# Mutating a minibinder against a COX assembly protein

The target is a COX assembly mitochondrial protein from Trichomonascaceae: MSSTPATAHTNLSSETSSTTATSASSGRKVPAWMLAPYEEKEVRARCQEQADRMCADKFLAFGRCSEKNQLLFSWKCAEQKKAMIDCVAYWGSTEKFEEVQDRYITEKQEKLRKEGRL

The starting design is a 93-residue minibinder: NPEVVLKVFPIMISLFRKAVEAAEEFLEYVASRGGPGDDDEEEIAAEASLLVSALREAKEVISFLYKRLKQRADLEEDDDDDDDDDDDDDDDD

In silico complex, binder last:
Amino acid sequence: MSSTPATAHTNLSSETSSTTATSASSGRKVPAWMLAPYEEKEVRARCQEQADRMCADKFLAFGRCSEKNQLLFSWKCAEQKKAMIDCVAYWGSTEKFEEVQDRYITEKQEKLRKEGRL
Amino acid sequence: NPEVVLKVFPIMISLFRKAVEAAEEFLEYVASRGGPGDDDEEEIAAEASLLVSALREAKEVISFLYKRLKQRADLEEDDDDDDDDDDDDDDDD
């Protein structure tokens, strides 16, 4: 069974700084709008948590359907499977990742402003 | 957070159990048919097709769910790399 390529979003999160990193070494002074590696990992974790939370009912619906239909689940639960996979793909999309990232950056900037560092 | 683990892990176990039960049921069917030249190849093919379909689907869904659990675990394993060290700043002479 080959893995599903539905999570192209992972590729984008690992390369987010490539389009704005005209300065080659960004580890020296990271502007408030630019994320350090540990912050990028935190954004990815938040995005996955959001996707899991928003799709939890889809996981449950598939699970209930598969338990009910025994070996026939392969076509009796195709709708629930599709809903589960599509939900994960939707919330793992580049658009949703960027929304989480923007929220994180906003929170970071607000914290820095309160501390007088902006 | 544990909500997804609590929902996903039982599903994976259930699908694995279905695959084992399907294989056992097919093996029992083959063993019980006995007799040379007695088999309805159409009925055997139908049973095999049902088994293959169920196994393929279970494999796909298990792989999908396992990938999500692994991604989550990878994002949480950095606590093994925190930098607390052997520097005892406790009550040294």

The site lies along the target's helices and an adjoining loop. It offers the nonpolar side chains of Phe59, Phe62, Met84, Ile85 and Val88, the charges of Lys41, Asp52 and Lys81, and Leu71, Phe73 and Ser74 in the loop. The starting design laid two helices against it.

All structures and binding effects here were inferred by computation, not observed. A script chose the mutations, always in the binder, and each mutant was built from and compared with the current lead, initially the starting design.

## Glu3Val, Val61Pro and Leu75Val

Glu3 grazed the target's Ala56, Val61 rested against its Phe62 and Lys81, and Leu75 lay along its Arg44, Ala45 and Gln48. As a result of these mutations, predicted affinity fell sharply.

No reliable binding pose emerged. Proline is the natural suspect, since it cannot donate the backbone hydrogen bond that the second helix needs at position 61.

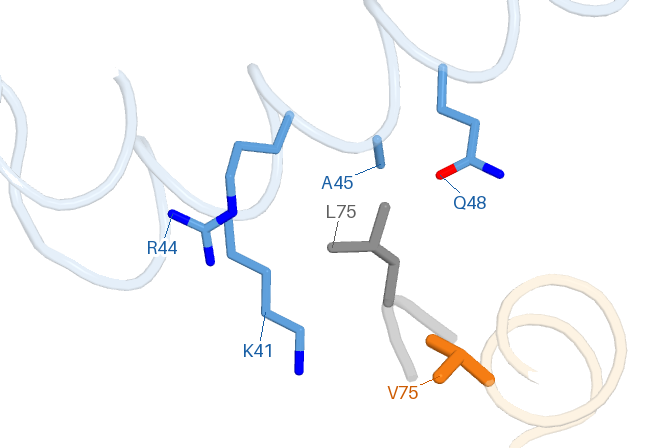
Leu75Val overlaid on the lead's pose near target Lys41, Arg44, Ala45 and Gln48, with the old side chain gray, the new one orange and the target blue. Each close-up shows one of several predicted models, with close polar atoms joined by dashes; a bond that most other predictions lack is treated as absent in the text.

## Ala54Ile, Lys59Met and Glu60Phe

Ala54 touched the target's Leu71, Lys59 had no regular partner, and Glu60 formed a salt bridge with target Lys81. The binder's modelled grip was greatly tightened, and this mutant became the current lead.

Ile54 reached both Leu71 and Trp75 on the target. Phe60 gave up the salt bridge to pack against target Lys81 and Ile85, while Met59 made no lasting contact. The pose shifted, bringing binder Val4 against target Ala56, Phe59 and Leu60. Burying more nonpolar surface probably helped, though no single mutation can take the credit.

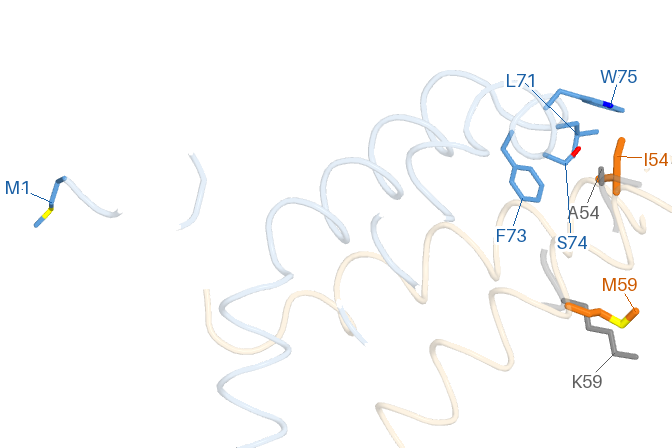
Ala54Ile and Lys59Met, with target Leu71, Phe73, Ser74 and Trp75.

## Val8Tyr, Glu57Gln and Leu75Tyr

Val8 sat against target Phe59 and Gly63. Glu57 touched target Phe73 and Ser74 and paired with Lys81, while Leu75 now lay on target Lys41, Arg44 and Ala45. For this mutant, binding was expected to drop steeply.

The complex could not be placed with confidence. Tyrosine may be too large for the close approach to target Gly63, and glutamine cannot form a salt bridge.

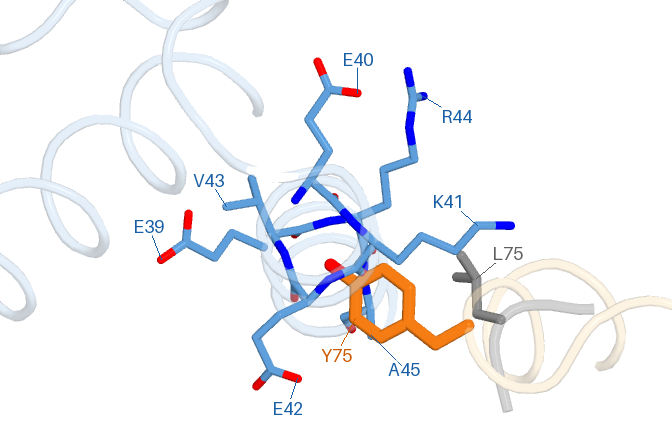
Leu75Tyr overlaid on the lead's pose, near target Lys41, Arg44 and Ala45.

## Glu41Ala, Val61Thr and Lys67Asn

Of these residues, only Val61 consistently touched the target, at Phe62. Following the mutations, the binder was predicted to hold on far less tightly.

No dependable pose remained. Threonine resembles valine in shape but swaps a methyl for a hydroxyl, which may be costly to bury against an aromatic ring. The other two mutations could also have weakened the helix.

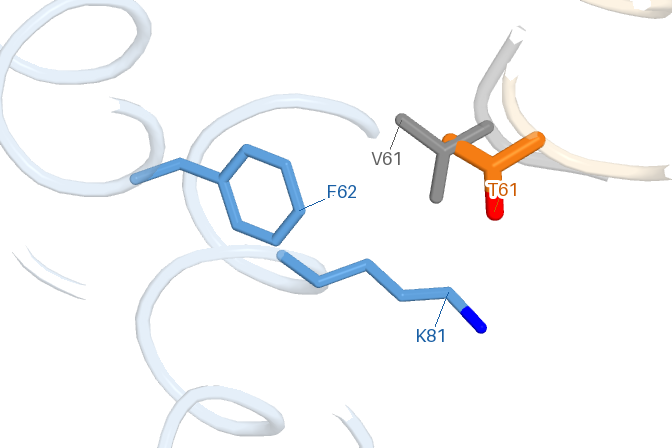
Val61Thr overlaid on the lead's pose, beside target Phe62 and Lys81.

## Val4Ile, Leu15Ile and Arg68Tyr

Val4 contacted target Ala56, Phe59 and Leu60, and Leu15 met target Ser66, Gln70 and Phe73. Arg68 formed a salt bridge with target Asp52, hydrogen-bonded to Gln48 through the backbone, and leaned on Phe59 and Val88. With these mutations, the complex was predicted to form much less readily.

The pose moved, and none of the new residues kept a stable contact. Binder Ile54, Phe60 and Phe64 also lost their respective contacts with target Trp75, Lys81 and Phe59. Removing arginine's charge may have released an anchor, although either isoleucine could also have disturbed the fit.

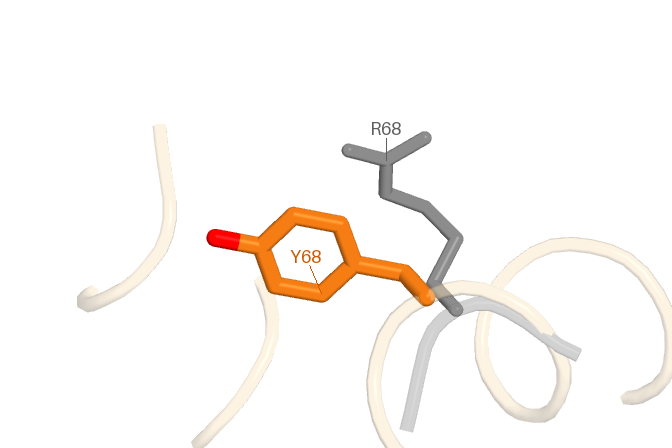
Arg68Tyr, with the old binder overlaid on the new pose and no target residue near enough to draw.

## Val4His, Leu50Lys and Leu65Trp

Val4 lay on target Ala56, Phe59 and Leu60, Leu50 on target Trp75, and Leu65 on target Phe59. Computed affinity decreased greatly as a result of these mutations.

There was no trustworthy pose. Histidine and lysine brought polar groups to nonpolar contacts, and tryptophan may have crowded target Phe59.

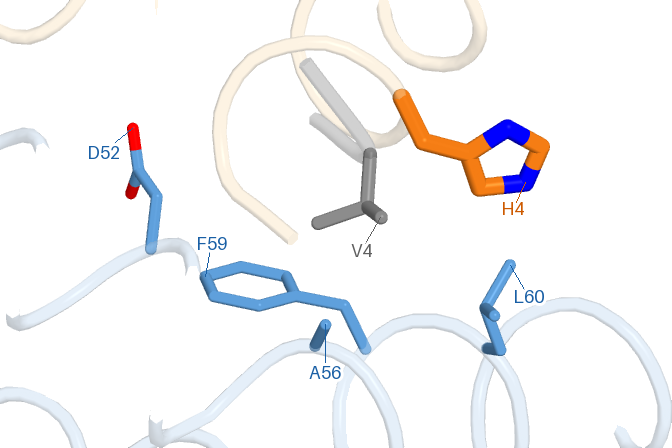
Val4His overlaid on the lead's pose, near target Asp52, Ala56, Phe59 and Leu60.

## Glu3Arg and Leu15Pro

Glu3 had no consistent partner, whereas Leu15 nestled against target Ser66, Gln70 and Phe73. This pair loosened the predicted grip drastically.

No convincing complex was found. Proline probably distorted the first helix while also removing leucine's reach toward the target's loop.

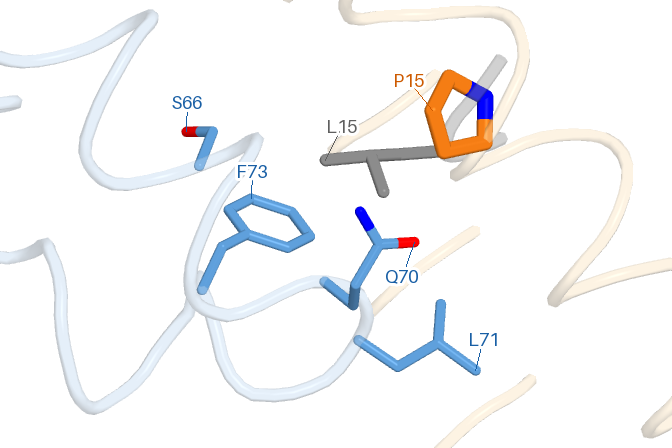
Leu15Pro overlaid on the lead's pose, near target Ser66, Gln70, Leu71 and Phe73.

## Lys18Tyr, Ile54Trp and Ala58Met

All three positions faced the target's loop: Lys18 hydrogen-bonded to Gln70, Ile54 touched Leu71 and Trp75, and Ala58 touched Phe73. Binding was expected to fall a long way.

The mutant had no well-defined pose. Every replacement added bulk, so together they may have overfilled the space around the loop.

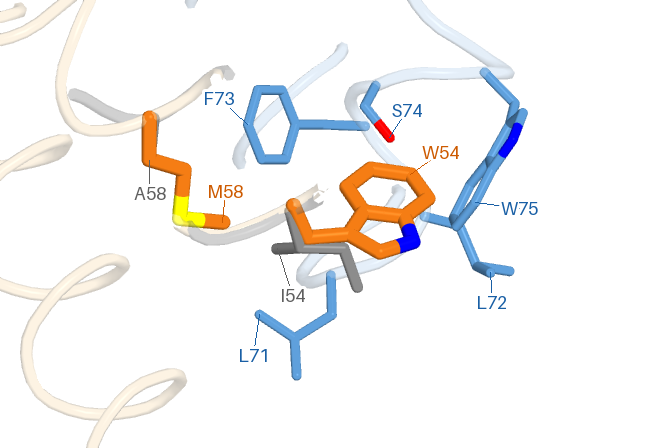
Ile54Trp and Ala58Met overlaid on the lead's pose, near target Leu71, Phe73 and Trp75.

## Glu57Gln, Phe64Ile and Asp83Met

Glu57 paired with target Lys81, and Phe64 spanned target Phe59, Met84, Ile85 and Val88. Asp83, in the binder's acidic tail, had no fixed partner. Following these mutations, much weaker binding was predicted.

The pose became uncertain. Isoleucine probably could not cover the patch as a phenyl ring did, and position 57 again lost its charge.

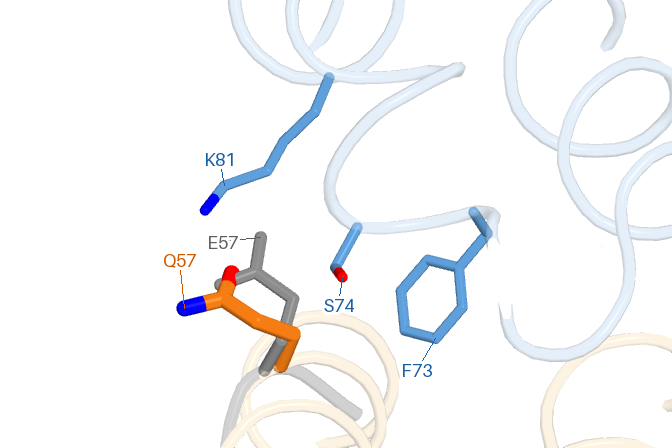
Glu57Gln overlaid on the lead's pose, with target Phe73, Ser74 and Lys81.

## Arg72Ile and Asp81Thr

Arg72 formed a salt bridge with target Asp52, while Asp81 made no regular contact. The mutant's complex was predicted to form less readily.

Ile72 packed against target Gln48 instead, and Thr81 stayed unengaged. Binder Arg68 lost its contacts with target Gln48 and Phe59, and binder Phe60 slipped off target Lys81. The new nonpolar contact apparently did not repay the lost charge pair.

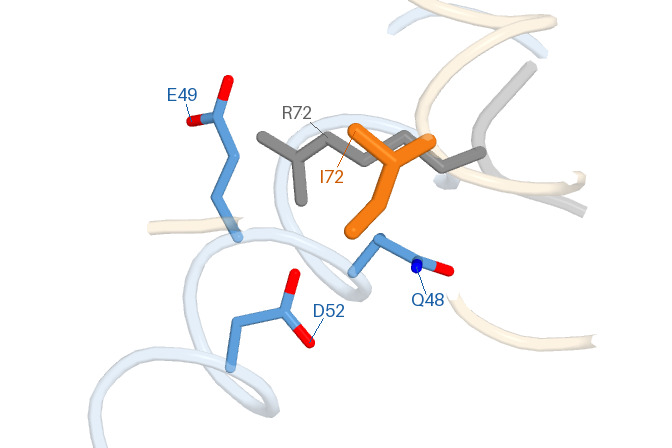
Arg72Ile beside target Gln48, Glu49 and Asp52.

## Ala19Lys, Phe60Met and Leu75Ala

Ala19 brushed target Leu71, Phe60 covered target Lys81 and Ile85, and Leu75 met target Lys41, Arg44 and Ala45. These mutations produced a large decrease in modelled affinity.

No pose could be trusted. Flexible methionine and small alanine may both have offered less well-fitted surface than the residues they replaced.

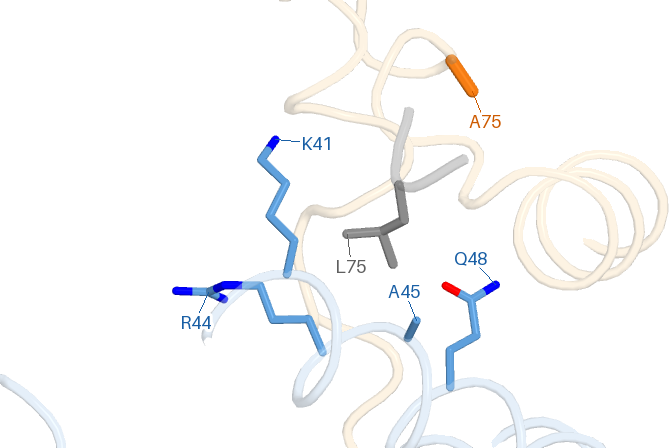
Leu75Ala overlaid on the lead's pose, near target Lys41, Arg44, Ala45 and Gln48.

## Pro2Asn, Glu57Thr and Asp83Ile

Pro2 only skimmed target Asp52, and Asp83 had no steady partner. Glu57 touched target Phe73 and Ser74 and bridged to Lys81. The binder's computed hold was severely loosened.

It found no clear position on the target. Like glutamine, threonine leaves target Lys81 without a countercharge here, a plausible cause, though position 57 was never changed alone.

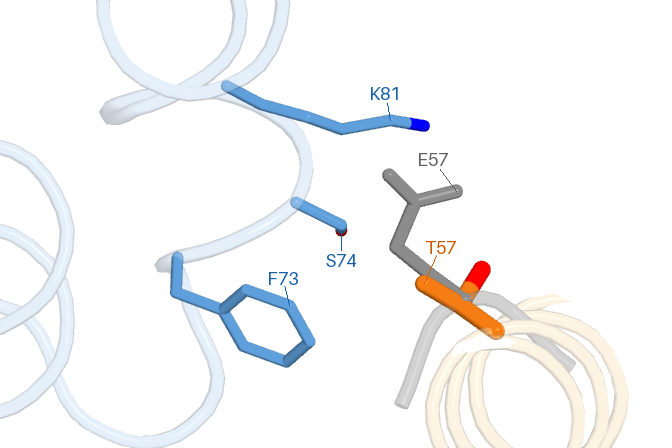
Glu57Thr overlaid on the lead's pose, with target Phe73, Ser74 and Lys81.

## Val8Ser and Asp83Asn

Val8 fitted against target Phe59 and Gly63, while Asp83 had no lasting contact. For this pair, binding was expected to fall sharply.

The predicted pose was unreliable. Serine is smaller and more polar than valine. Taken with the tyrosine mutant, this suggests that position 8 suits a compact nonpolar side chain.

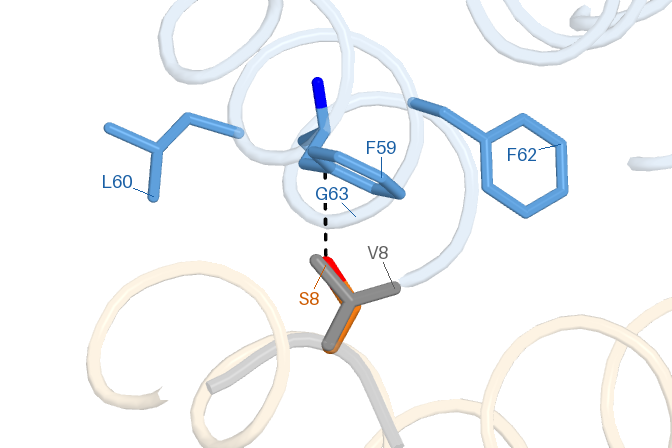
Val8Ser near target Phe59, Leu60, Phe62 and Gly63.

## Ala19Gly, Leu50Phe and Leu65Ala

Ala19 lightly touched target Leu71, Leu50 rested on target Trp75, and Leu65 on target Phe59. After these mutations, the binder was predicted to attach far less tightly.

No firm pose emerged. Glycine tends to destabilize helices, and alanine may fall short of target Phe59, where tryptophan had perhaps been too big.

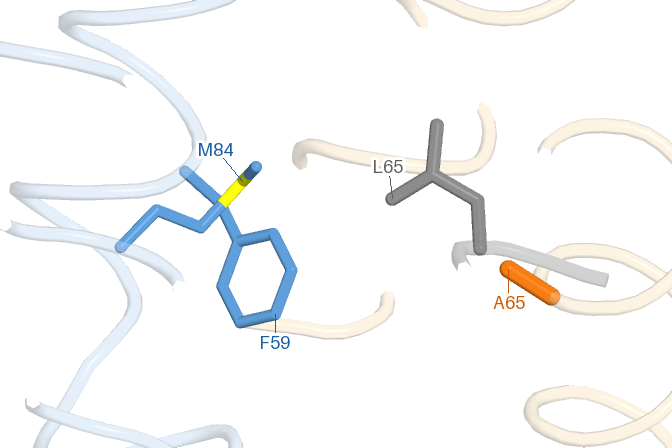
Leu65Ala overlaid on the lead's pose, near target Phe59 and Met84.

## Glu3Lys and Asp74Glu

Glu3 had no stable contact, and Asp74 just reached target Lys41. With both replaced, the modelled complex formed far less readily.

Neither new residue engaged the target consistently. Elsewhere, binder Phe60 lost target Lys81 and binder Phe64 lost target Phe59. The contacts do not explain why such peripheral mutations cost so much.

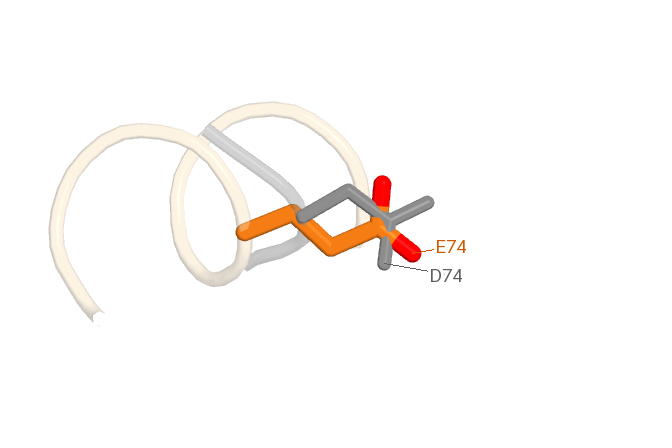
Asp74Glu, with no target residue close enough to draw.

## Leu50Arg, Leu75Tyr and Asp80Ile

Leu50 touched target Trp75, Leu75 lay along target Lys41, Arg44 and Ala45, and Asp80 had no regular partner. Predicted affinity dropped heavily as a result of these mutations.

The binder had no credible pose. Lysine, phenylalanine and arginine at position 50, and valine, alanine and tyrosine at 75, had all appeared in poor mutants. Leucine's shape may suit both spots, but other mutations always came along.

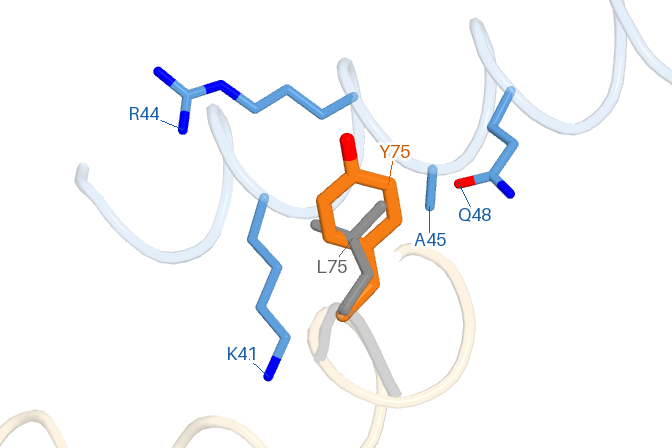
Leu75Tyr near target Lys41, Arg44, Ala45 and Gln48.

## Val5Ile and Glu57Asp

Val5 touched target Phe59. Glu57 lay against target Phe73 and Ser74 and formed its salt bridge with Lys81. This pair tightened the predicted grip, and the mutant became the current lead.

Ile5 stayed on target Phe59 with one more carbon to offer. Asp57 kept the salt bridge, packed against target Phe73 and Lys81, and gained a hydrogen bond to Ser74. Unlike glutamine or threonine, aspartate preserved the charge, and its shorter reach may have suited the serine. Either mutation could account for the gain.

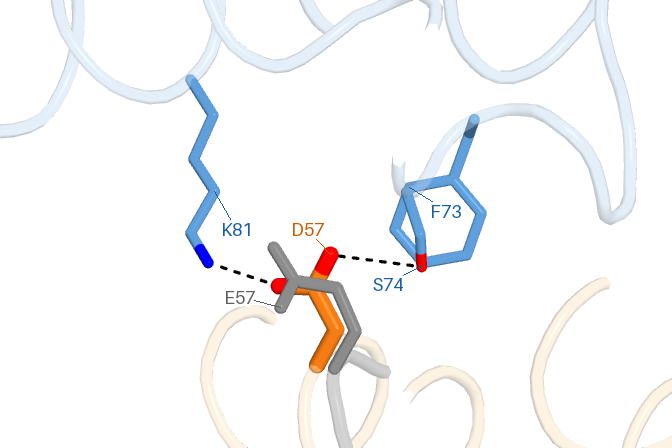
Glu57Asp with target Phe73, Ser74 and Lys81.

## The resulting design

The best design overall carried Val5Ile, Ala54Ile, Glu57Asp, Lys59Met and Glu60Phe. It was predicted to bind far better than the starting design, with a confidently modelled interface.

Its sequence is: NPEVILKVFPIMISLFRKAVEAAEEFLEYVASRGGPGDDDEEEIAAEASLLVSILRDAMFVISFLYKRLKQRADLEEDDDDDDDDDDDDDDDD

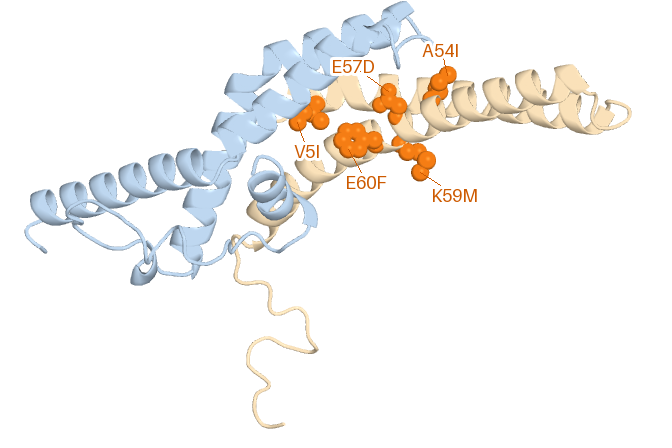
The final complex, with the target pale blue, the binder pale orange and the side chains that differ from the start as orange spheres.

## What this target wants from a binder

The predictions favor a nonpolar core around target Phe59 and Phe62, built from binder Val4, Ile5, Val8, Met12, Val61 and Leu65. Beside it, they favor aromatic rings at binder positions 60 and 64, which cover target Ile85 and its neighbors. Binder Leu15 and little Ala58 meet target Phe73, Lys18 hydrogen-bonds to target Gln70, and Leu75 rests on target Arg44 and Ala45. Ile54 arrived with the large gain but was not among the final contacts, so its role is less certain.

Charge pairs flank the core. The predictions favor an acid at binder position 57, facing target Lys81 and Ser74, and arginine at 68, and probably 72, facing target Asp52.

They disfavor proline within the helices, polar or much resized side chains in the core, added bulk against the target's loop, and neutral replacements for those charges. Because every mutant combined mutations, these preferences are inferences from the overall pattern.